Engineer: The target is an HNH nuclease domain-containing protein from Azospirillum, possibly just one domain of it. The site combines a helix with neighboring loops, and the binder is a 91-residue minibinder.

Target sequence: MSRSKLARRRQRLAKFQDDCCFLCGKPLGIEDGGADAPSTHHFIPLSKGGPCNALTNQVVAHRHCNQMIGDRMPTRKEWRRYLKIMWARGFVDTESDAV

Starting binder: MSVYAELKRLIEEEADEDIDIFSMPPFRSKGSGELTFYFNIYAADKDGNEERVEAISRKLRRLVEESSRRTGRPFRASITVNYYSEDEELD

This is the structural model for those sequences.
């Protein structure tokens, strides 16, 4: 997938988060570079067994926030936020989403 | 009853103020076609709840494994447990 296609996908995913960083809740930067730039955050870290290529394991965060968090497992509050986003993306009313 | 309905019912029955059970949508591996069901259990008071959490984990895994055998389809459960104190949220 080209870099422009990856960027457009990230932009689409961010819309389900109101264009806000998943981790801190503040608006994502518009420019591609810098600390506030949107970046892909693996919700369950890959080092902790998160699925590598699953869109359901991807949310959008500031580059800075993503770097700062390292490989910490999500909190209960982050889980609830994540599930709202997955519901908005269309992972609703599947048997797994109802968990 | 589908595995999804069975899992949902088990989670609803077992969760309470001390125990949260979260799940991602299941992920299908492109290579093997294996469907992984993800569960994260958050529990307060490790000493008070450890046996109960282990029982929940066994029930979740058994449901996934039994459904895999029943359907002939490759399913797997991935279960992670996180204990926290009521005064803190920790990894």
């Amino acid at each position: 997938m080209s870099r422009s296609k990856l960027a457009r996908r990230r932009q689409r995913l961010a819309k389900f988060q109101d264009d806000c960083c998943f981790l801190c809740g503040k608006p994502l930067g518009i420019e591609d570079g810098g600390a506030d730039a949107p970046s892909t955050h693996h919700f369950i870290p890959l080092s902790k067994g998160g699925p590598c290529n699953a869109l359901t394991n991807q949310v959008v965060a500031h580059r800075h926030c993503n770097q700062m968090i390292g490989d910490r497992m999500p909190t209960r509050k982050e889980w609830r936020r994540y599930l709202k986003i997955m519901w908005a993306r269309g992972f609703v009313d599947t048997e797994s989403d109802a968990v | 009853m589908s595995v999804y309905a069975e899992l949902k019912r088990l989670i609803e029955e077992e969760a309470d103020e001390d125990i949260d059970i979260f799940s991602m949508p299941p992920f299908r591996s492109k290579g093997s076609g294996e469907l992984t069901f993800y569960f994260n259990i958050y529990a307060a008071d490790k000493d008070g709840n450890e046996e109960r959490v282990e029982a929940i984990s066994r029930k979740l895994r058994r449901l996934v494994e039994e459904s895999s055998r029943r359907t002939g389809r490759p399913f797997r459960a991935s279960i992670t447990v996180n204990y926290y104190s009521e005064d803190e949220e920790l990894d």

Analyst: Every structure here, like every gain, loss or unchanged result, is a computational estimate rather than a measurement.

Engineer: The first candidate has tyrosine in place of Phe22, on the binder's first strand. The phenylalanine rests against the target's Arg76, Trp79 and Arg80. What happens?

Analyst: Predicted affinity falls, so the starting design remains the current lead. The pose shifts, and the tyrosine keeps target Arg76 and Trp79 but trades Arg80 for Leu83. The added hydroxyl may be hard to accommodate against this helix.

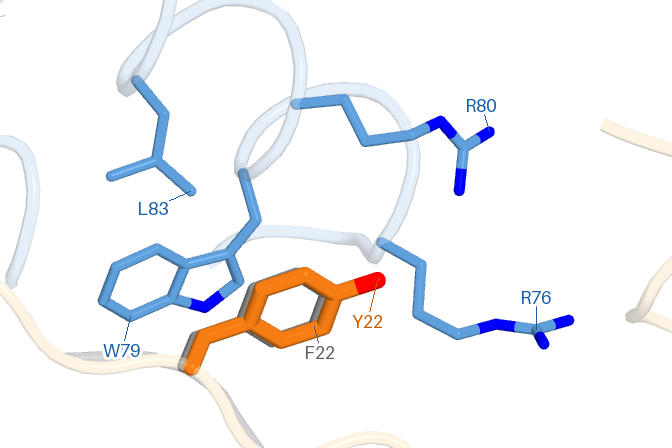
Tyrosine (orange) in place of Phe22 (gray), with target Arg76, Trp79, Arg80 and Leu83 in blue. Each close-up shows one of several predicted models, with close polar atoms joined by dashes; the discussion ignores those that don't recur across predictions.

Engineer: On the binder's fourth strand, Tyr84 lies against target Arg76 and hydrogen-bonds to it. What about phenylalanine in its place?

Analyst: Predicted affinity is about the same, and the mutation is not kept. The ring still meets that arginine in a shifted pose, without the hydrogen bond, which suggests the hydroxyl is dispensable.

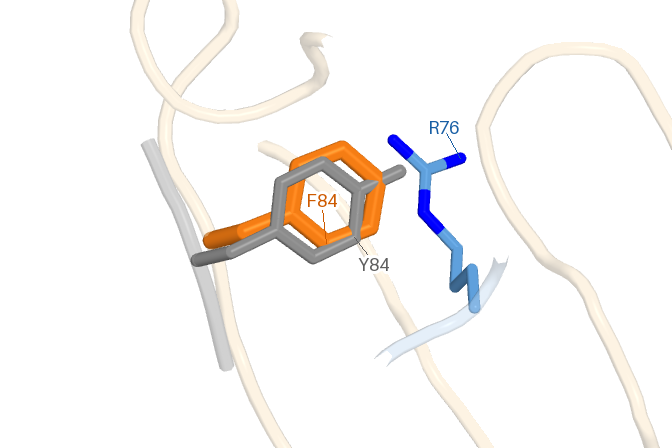
Phenylalanine in place of Tyr84, with target Arg76.

Engineer: Next is leucine in place of Met24, a binder loop residue that touches the target's Asn57, Trp79 and Tyr82.

Analyst: That is a predicted loss. Leucine keeps both aromatic partners and reaches target Phe43, Ile44 and Pro51, but leaves Asn57. Although it touches more residues, its branched shape may fit less well than a flexible, unbranched chain.

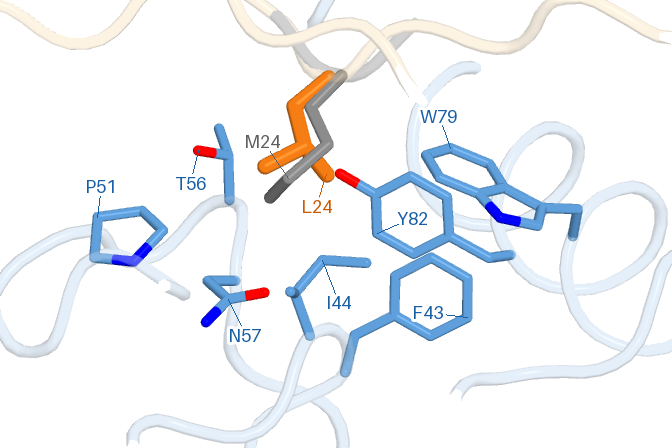
Leucine in place of Met24, with target Phe43, Ile44, Pro51, Asn57, Trp79 and Tyr82.

Engineer: Binder Asp20, on the first strand, forms salt bridges with target Arg76 and Arg80. How does glutamine do in its place?

Analyst: By the model, binding is about as likely as before, and the aspartate stays. Glutamine gives up both salt bridges and hydrogen-bonds to target Arg76. That bond may compensate, or the charge pairs may be worth little in competition with water.

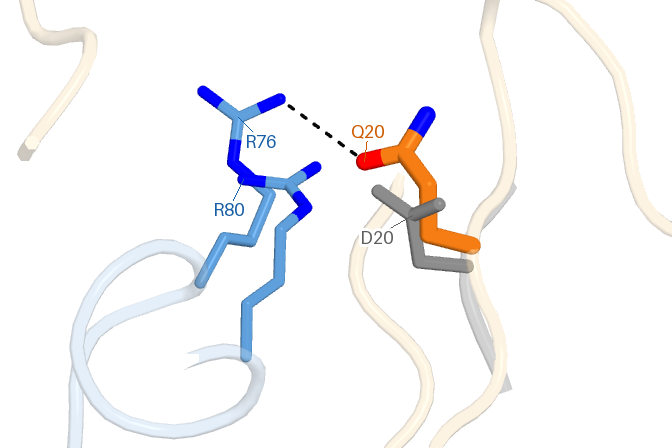
Glutamine in place of Asp20, with target Arg76 and Arg80.

Engineer: And histidine in place of Glu89, a binder loop residue with its own salt bridge to target Arg76?

Analyst: Predicted affinity holds level, so the current lead stands. Histidine only grazes the arginine, while binder Pro25 picks up target Tyr82 and Met86. This salt bridge does not appear essential either.

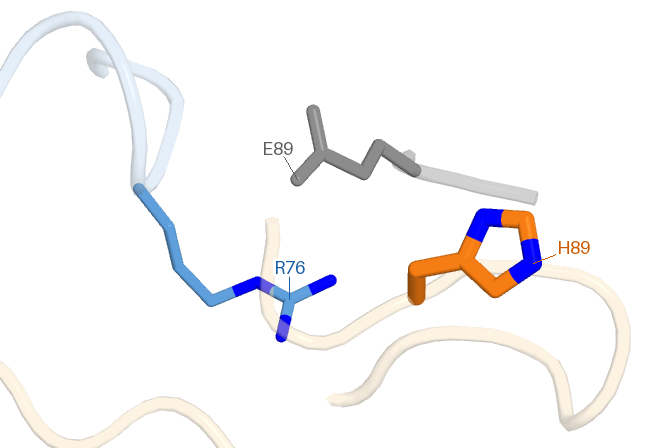
Histidine in place of Glu89, with target Arg76 and the old binder laid onto the new pose.

Engineer: What comes of glycine in place of Asn40, which sits on the binder's third strand against target Trp79?

Analyst: Predicted affinity rises, and this candidate becomes the current lead. Glycine hardly reaches the tryptophan, and binder Pro25 gains target Tyr82 and Met86. Those proline contacts also appeared in the previous candidate without a benefit, so they are unlikely to be the whole reason. Removing a polar side chain may let the binder settle more comfortably around the tryptophan.

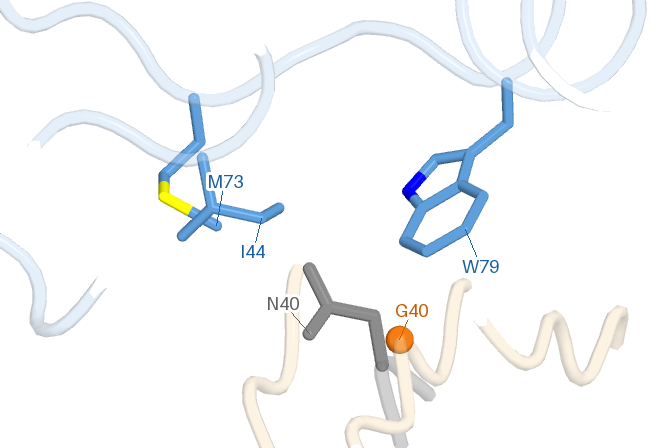
Glycine in place of Asn40, with target Ile44, Met73 and Trp79.

Engineer: With Gly40 carried forward, binder Met24 touches target Ile44, Asn57, Trp79 and Tyr82. What does valine do in its place?

Analyst: It brings a large predicted loss. The model gives no reliable arrangement of the complex, so there are no new contacts to interpret. A short, branched side chain plausibly cannot span the space that methionine fills.

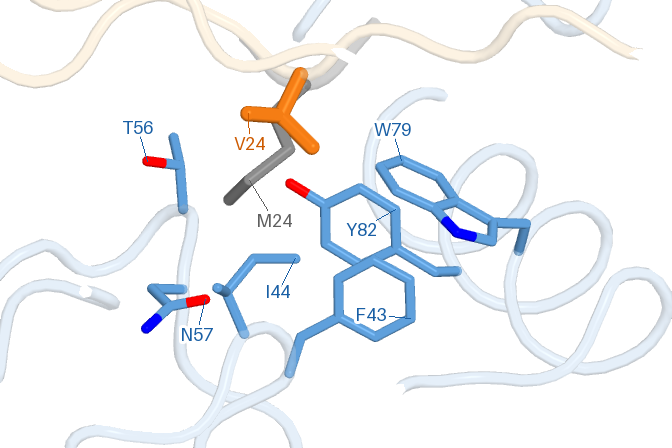
Valine in place of Met24, with target Ile44, Asn57, Trp79 and Tyr82.

Engineer: Consider glutamate in place of Arg73, a binder loop residue with no consistent target contact.

Analyst: There is no clear predicted gain or loss, and the arginine stays. The pose shifts, but glutamate finds no lasting partner either, which probably explains why reversing the charge matters little.

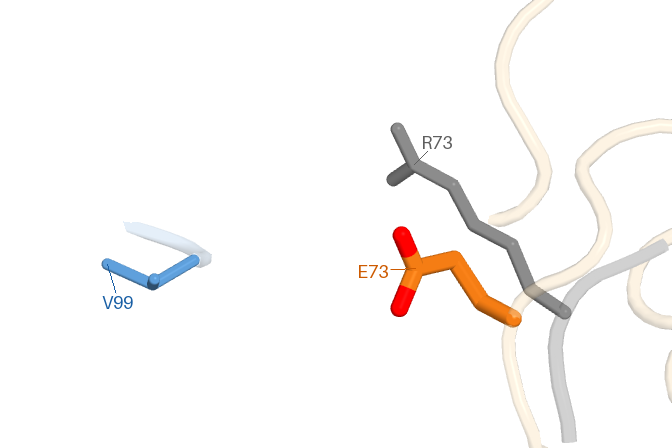
Glutamate in place of binder Arg73, with target Val99.

Engineer: In the current lead, binder Glu89 has no stable contact with the target. What does histidine in its place do on this background?

Analyst: Predicted affinity is again essentially unchanged, and the mutation is left behind. The pose moves, yet histidine does not engage the target steadily, so this position seems peripheral.

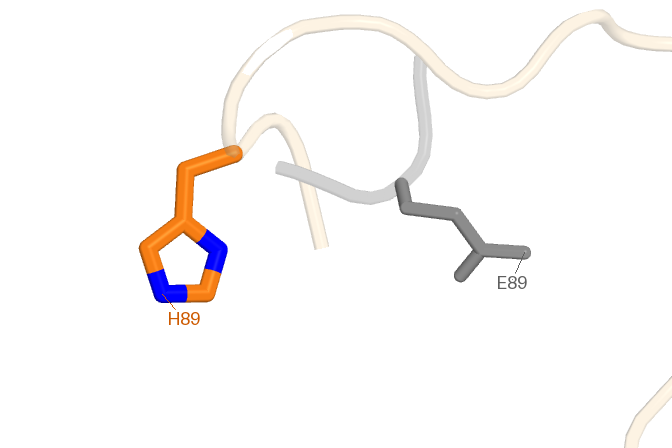
Histidine in place of Glu89, with the old binder laid onto the new pose and no target residue near enough to draw.

Engineer: The binder's C-terminal Asp91 just brushes target Thr75, Arg76 and Lys77. How about glutamine in its place?

Analyst: The candidate is no more or less likely to bind, by the model, and is not adopted. Glutamine skims only target Lys77. Such glancing contact probably makes the side chain's charge unimportant, even near basic residues.

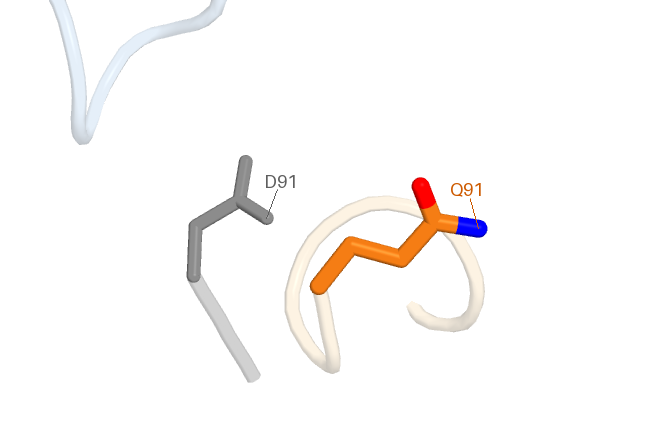
Glutamine in place of Asp91, with the old binder laid onto the new pose and no target residue within drawing range.

Engineer: What about glutamine in place of Met24, the binder residue lying among target Ile44, Asn57, Trp79 and Tyr82?

Analyst: Predicted affinity stays about level, so methionine is retained. Glutamine still sits against target Trp79 and Tyr82, and hydrogen-bonds to Asn57, Tyr82 and the backbone of Thr56, though binder Pro25 loses touch with that tyrosine. Taken with leucine and valine, this suggests that a long chain, unbranched near its base, matters more than hydrophobicity alone. A polar tip seems acceptable when it finds partners.

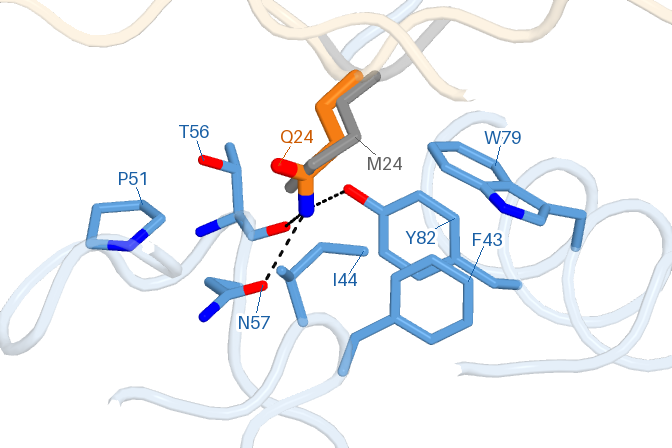
Glutamine in place of Met24, with target Thr56, Asn57, Trp79 and Tyr82.

Engineer: The next mutation puts methionine in place of Leu35, on the binder's third strand, with no regular target contact.

Analyst: The predicted effect is neutral, and leucine stays. Methionine also lacks a steady partner. Binder Tyr4 gains a contact with target Asp97, apparently to little effect.

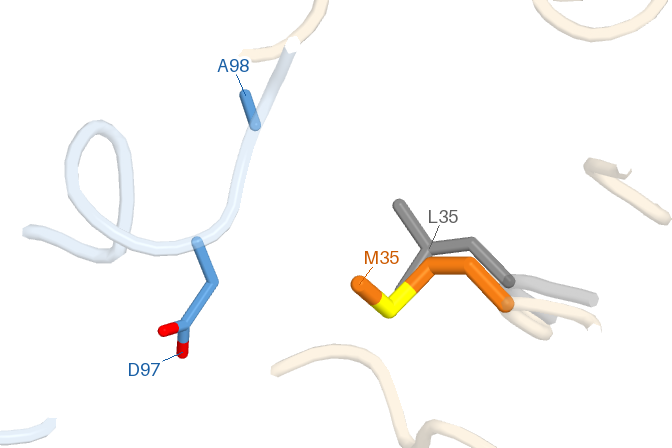
Methionine in place of Leu35, with target Asp97 and Ala98.

Engineer: Binder Thr80, on the fourth strand, leans on target Met73. What happens with tyrosine in its place?

Analyst: The mutation is predicted to stabilize the complex, and it joins Gly40 in the current lead. Tyrosine keeps the same partner, the pose shifts, and binder Tyr38 moves from target Pro51 to Ile44. Aromatic rings often pair well with methionine, so the broader surface may help, though the rearrangement could contribute too.

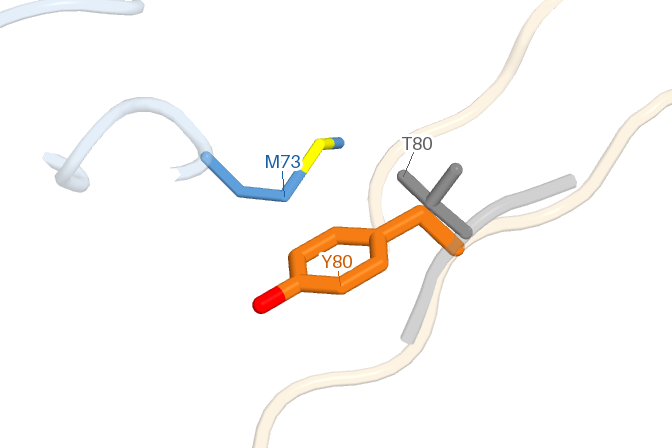
Tyrosine in place of binder Thr80, with target Met73.

Engineer: Binder Pro25, in a loop, now nestles against target Thr56, Tyr82, Met86 and Phe91. How does leucine fare in its place?

Analyst: This candidate is less likely to bind, by the model. Leucine holds on to target Thr56 and Phe91 but loses Tyr82 and Met86, while binder Tyr38 gains target Met73. Proline's compact ring probably both fits this patch and holds the loop in shape.

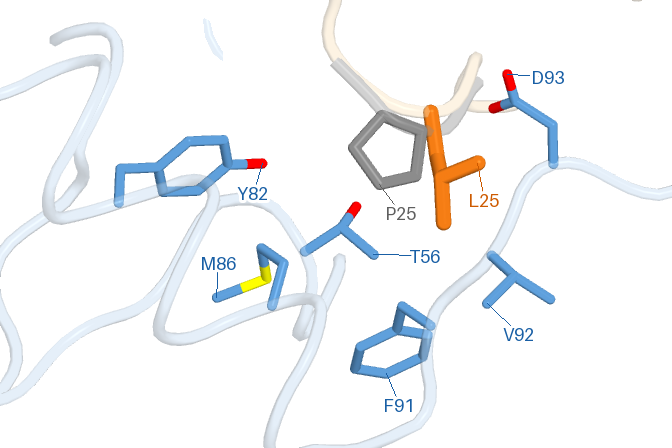
Leucine in place of Pro25, with target Thr56, Tyr82, Met86 and Phe91.

Engineer: Take isoleucine in place of Tyr42, on the binder's third strand. The tyrosine contacts target Thr75, Arg76 and Trp79, and hydrogen-bonds to Trp79 and the backbone of Pro74.

Analyst: Predicted affinity falls, so tyrosine stays. In a shifted pose, isoleucine still meets target Thr75, Arg76 and Trp79 but makes neither hydrogen bond. Those bonds likely matter, although this mutation removes the ring as well as the hydroxyl.

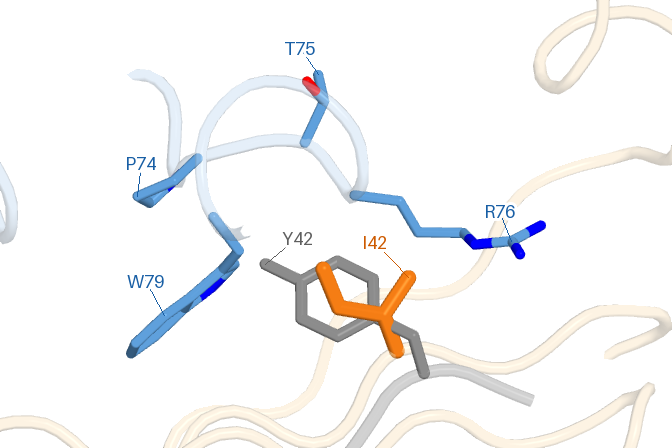
Isoleucine in place of Tyr42, with target Pro74, Thr75, Arg76 and Trp79.

Engineer: Binder Phe22 now lies against target Arg76, Trp79, Arg80 and Leu83. What about methionine in its place?

Analyst: That is predicted to destabilize the complex greatly. Methionine keeps only target Trp79 and Leu83, and other contacts go too: binder Asp20 no longer rests on target Arg76, and target Trp79 loses its contact with binder Met24 and its hydrogen bond with binder Tyr42. The phenyl ring seems to seat the surrounding interface.

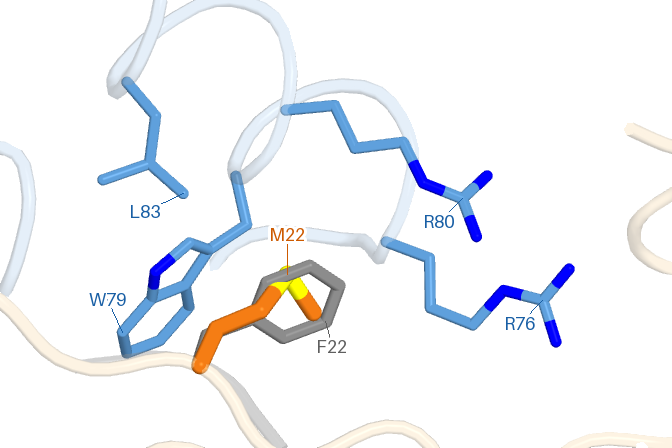
Methionine in place of Phe22, with target Arg76, Trp79, Arg80 and Leu83.

Engineer: And glutamate in place of Phe22, whose ring touches those same arginines, tryptophan and leucine on the target?

Analyst: Predicted affinity falls sharply, and no trustworthy pose emerges. Despite the nearby positive charges, a carboxylate probably cannot replace a flat, nonpolar ring, and would be costly to bury.

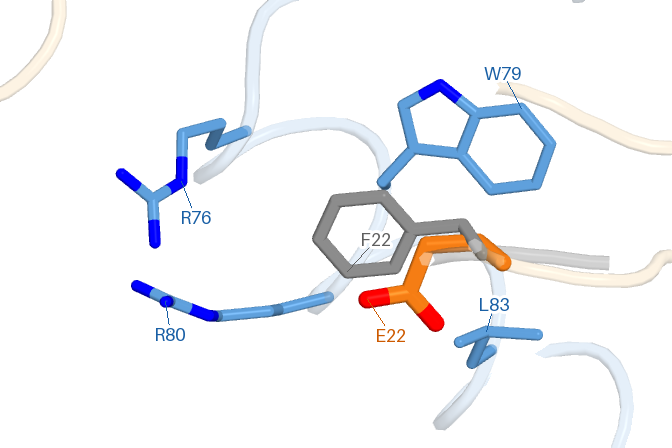
Glutamate in place of Phe22, with target Arg76, Trp79, Arg80 and Leu83.

Engineer: Which design comes out best overall?

Analyst: The one with glycine in place of Asn40 and tyrosine in place of Thr80. By the model, it is far more likely to bind than the start, and its interface is predicted with confidence.

Final binder: MSVYAELKRLIEEEADEDIDIFSMPPFRSKGSGELTFYFGIYAADKDGNEERVEAISRKLRRLVEESSRRTGRPFRASIYVNYYSEDEELD

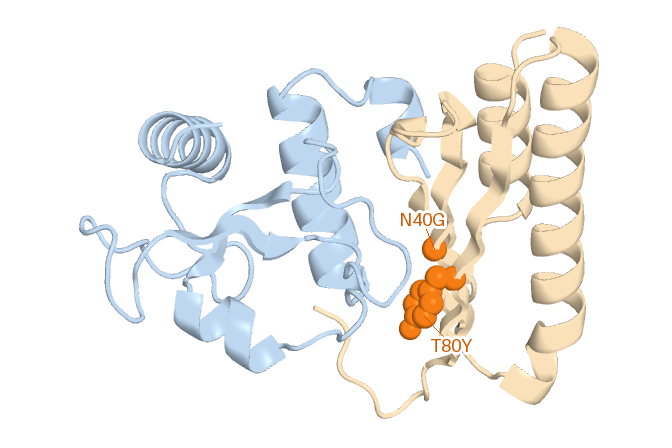
The whole final complex, with the target pale blue, the binder pale orange, and the changed positions, Gly40 and Tyr80, as orange spheres.

Engineer: So what does this target want from a binder?

Analyst: The predictions favor a close fit around target Trp79 and its helix. On the binder, that means phenylalanine at 22, a hydrogen-bonding tyrosine at 42, proline at 25, and a long, flexible side chain such as methionine or glutamine at 24. They also favor glycine at 40, beside the tryptophan, and tyrosine at 80, against target Met73.

The binder's salt bridges from 20 and 89 and its hydroxyl at 84 each look dispensable when removed singly, and the mutations at 35, 73 and 91 make little predicted difference. The changes to avoid, by the model, are leucine or valine at 24, leucine at 25, isoleucine at 42, and tyrosine or especially methionine or glutamate at 22.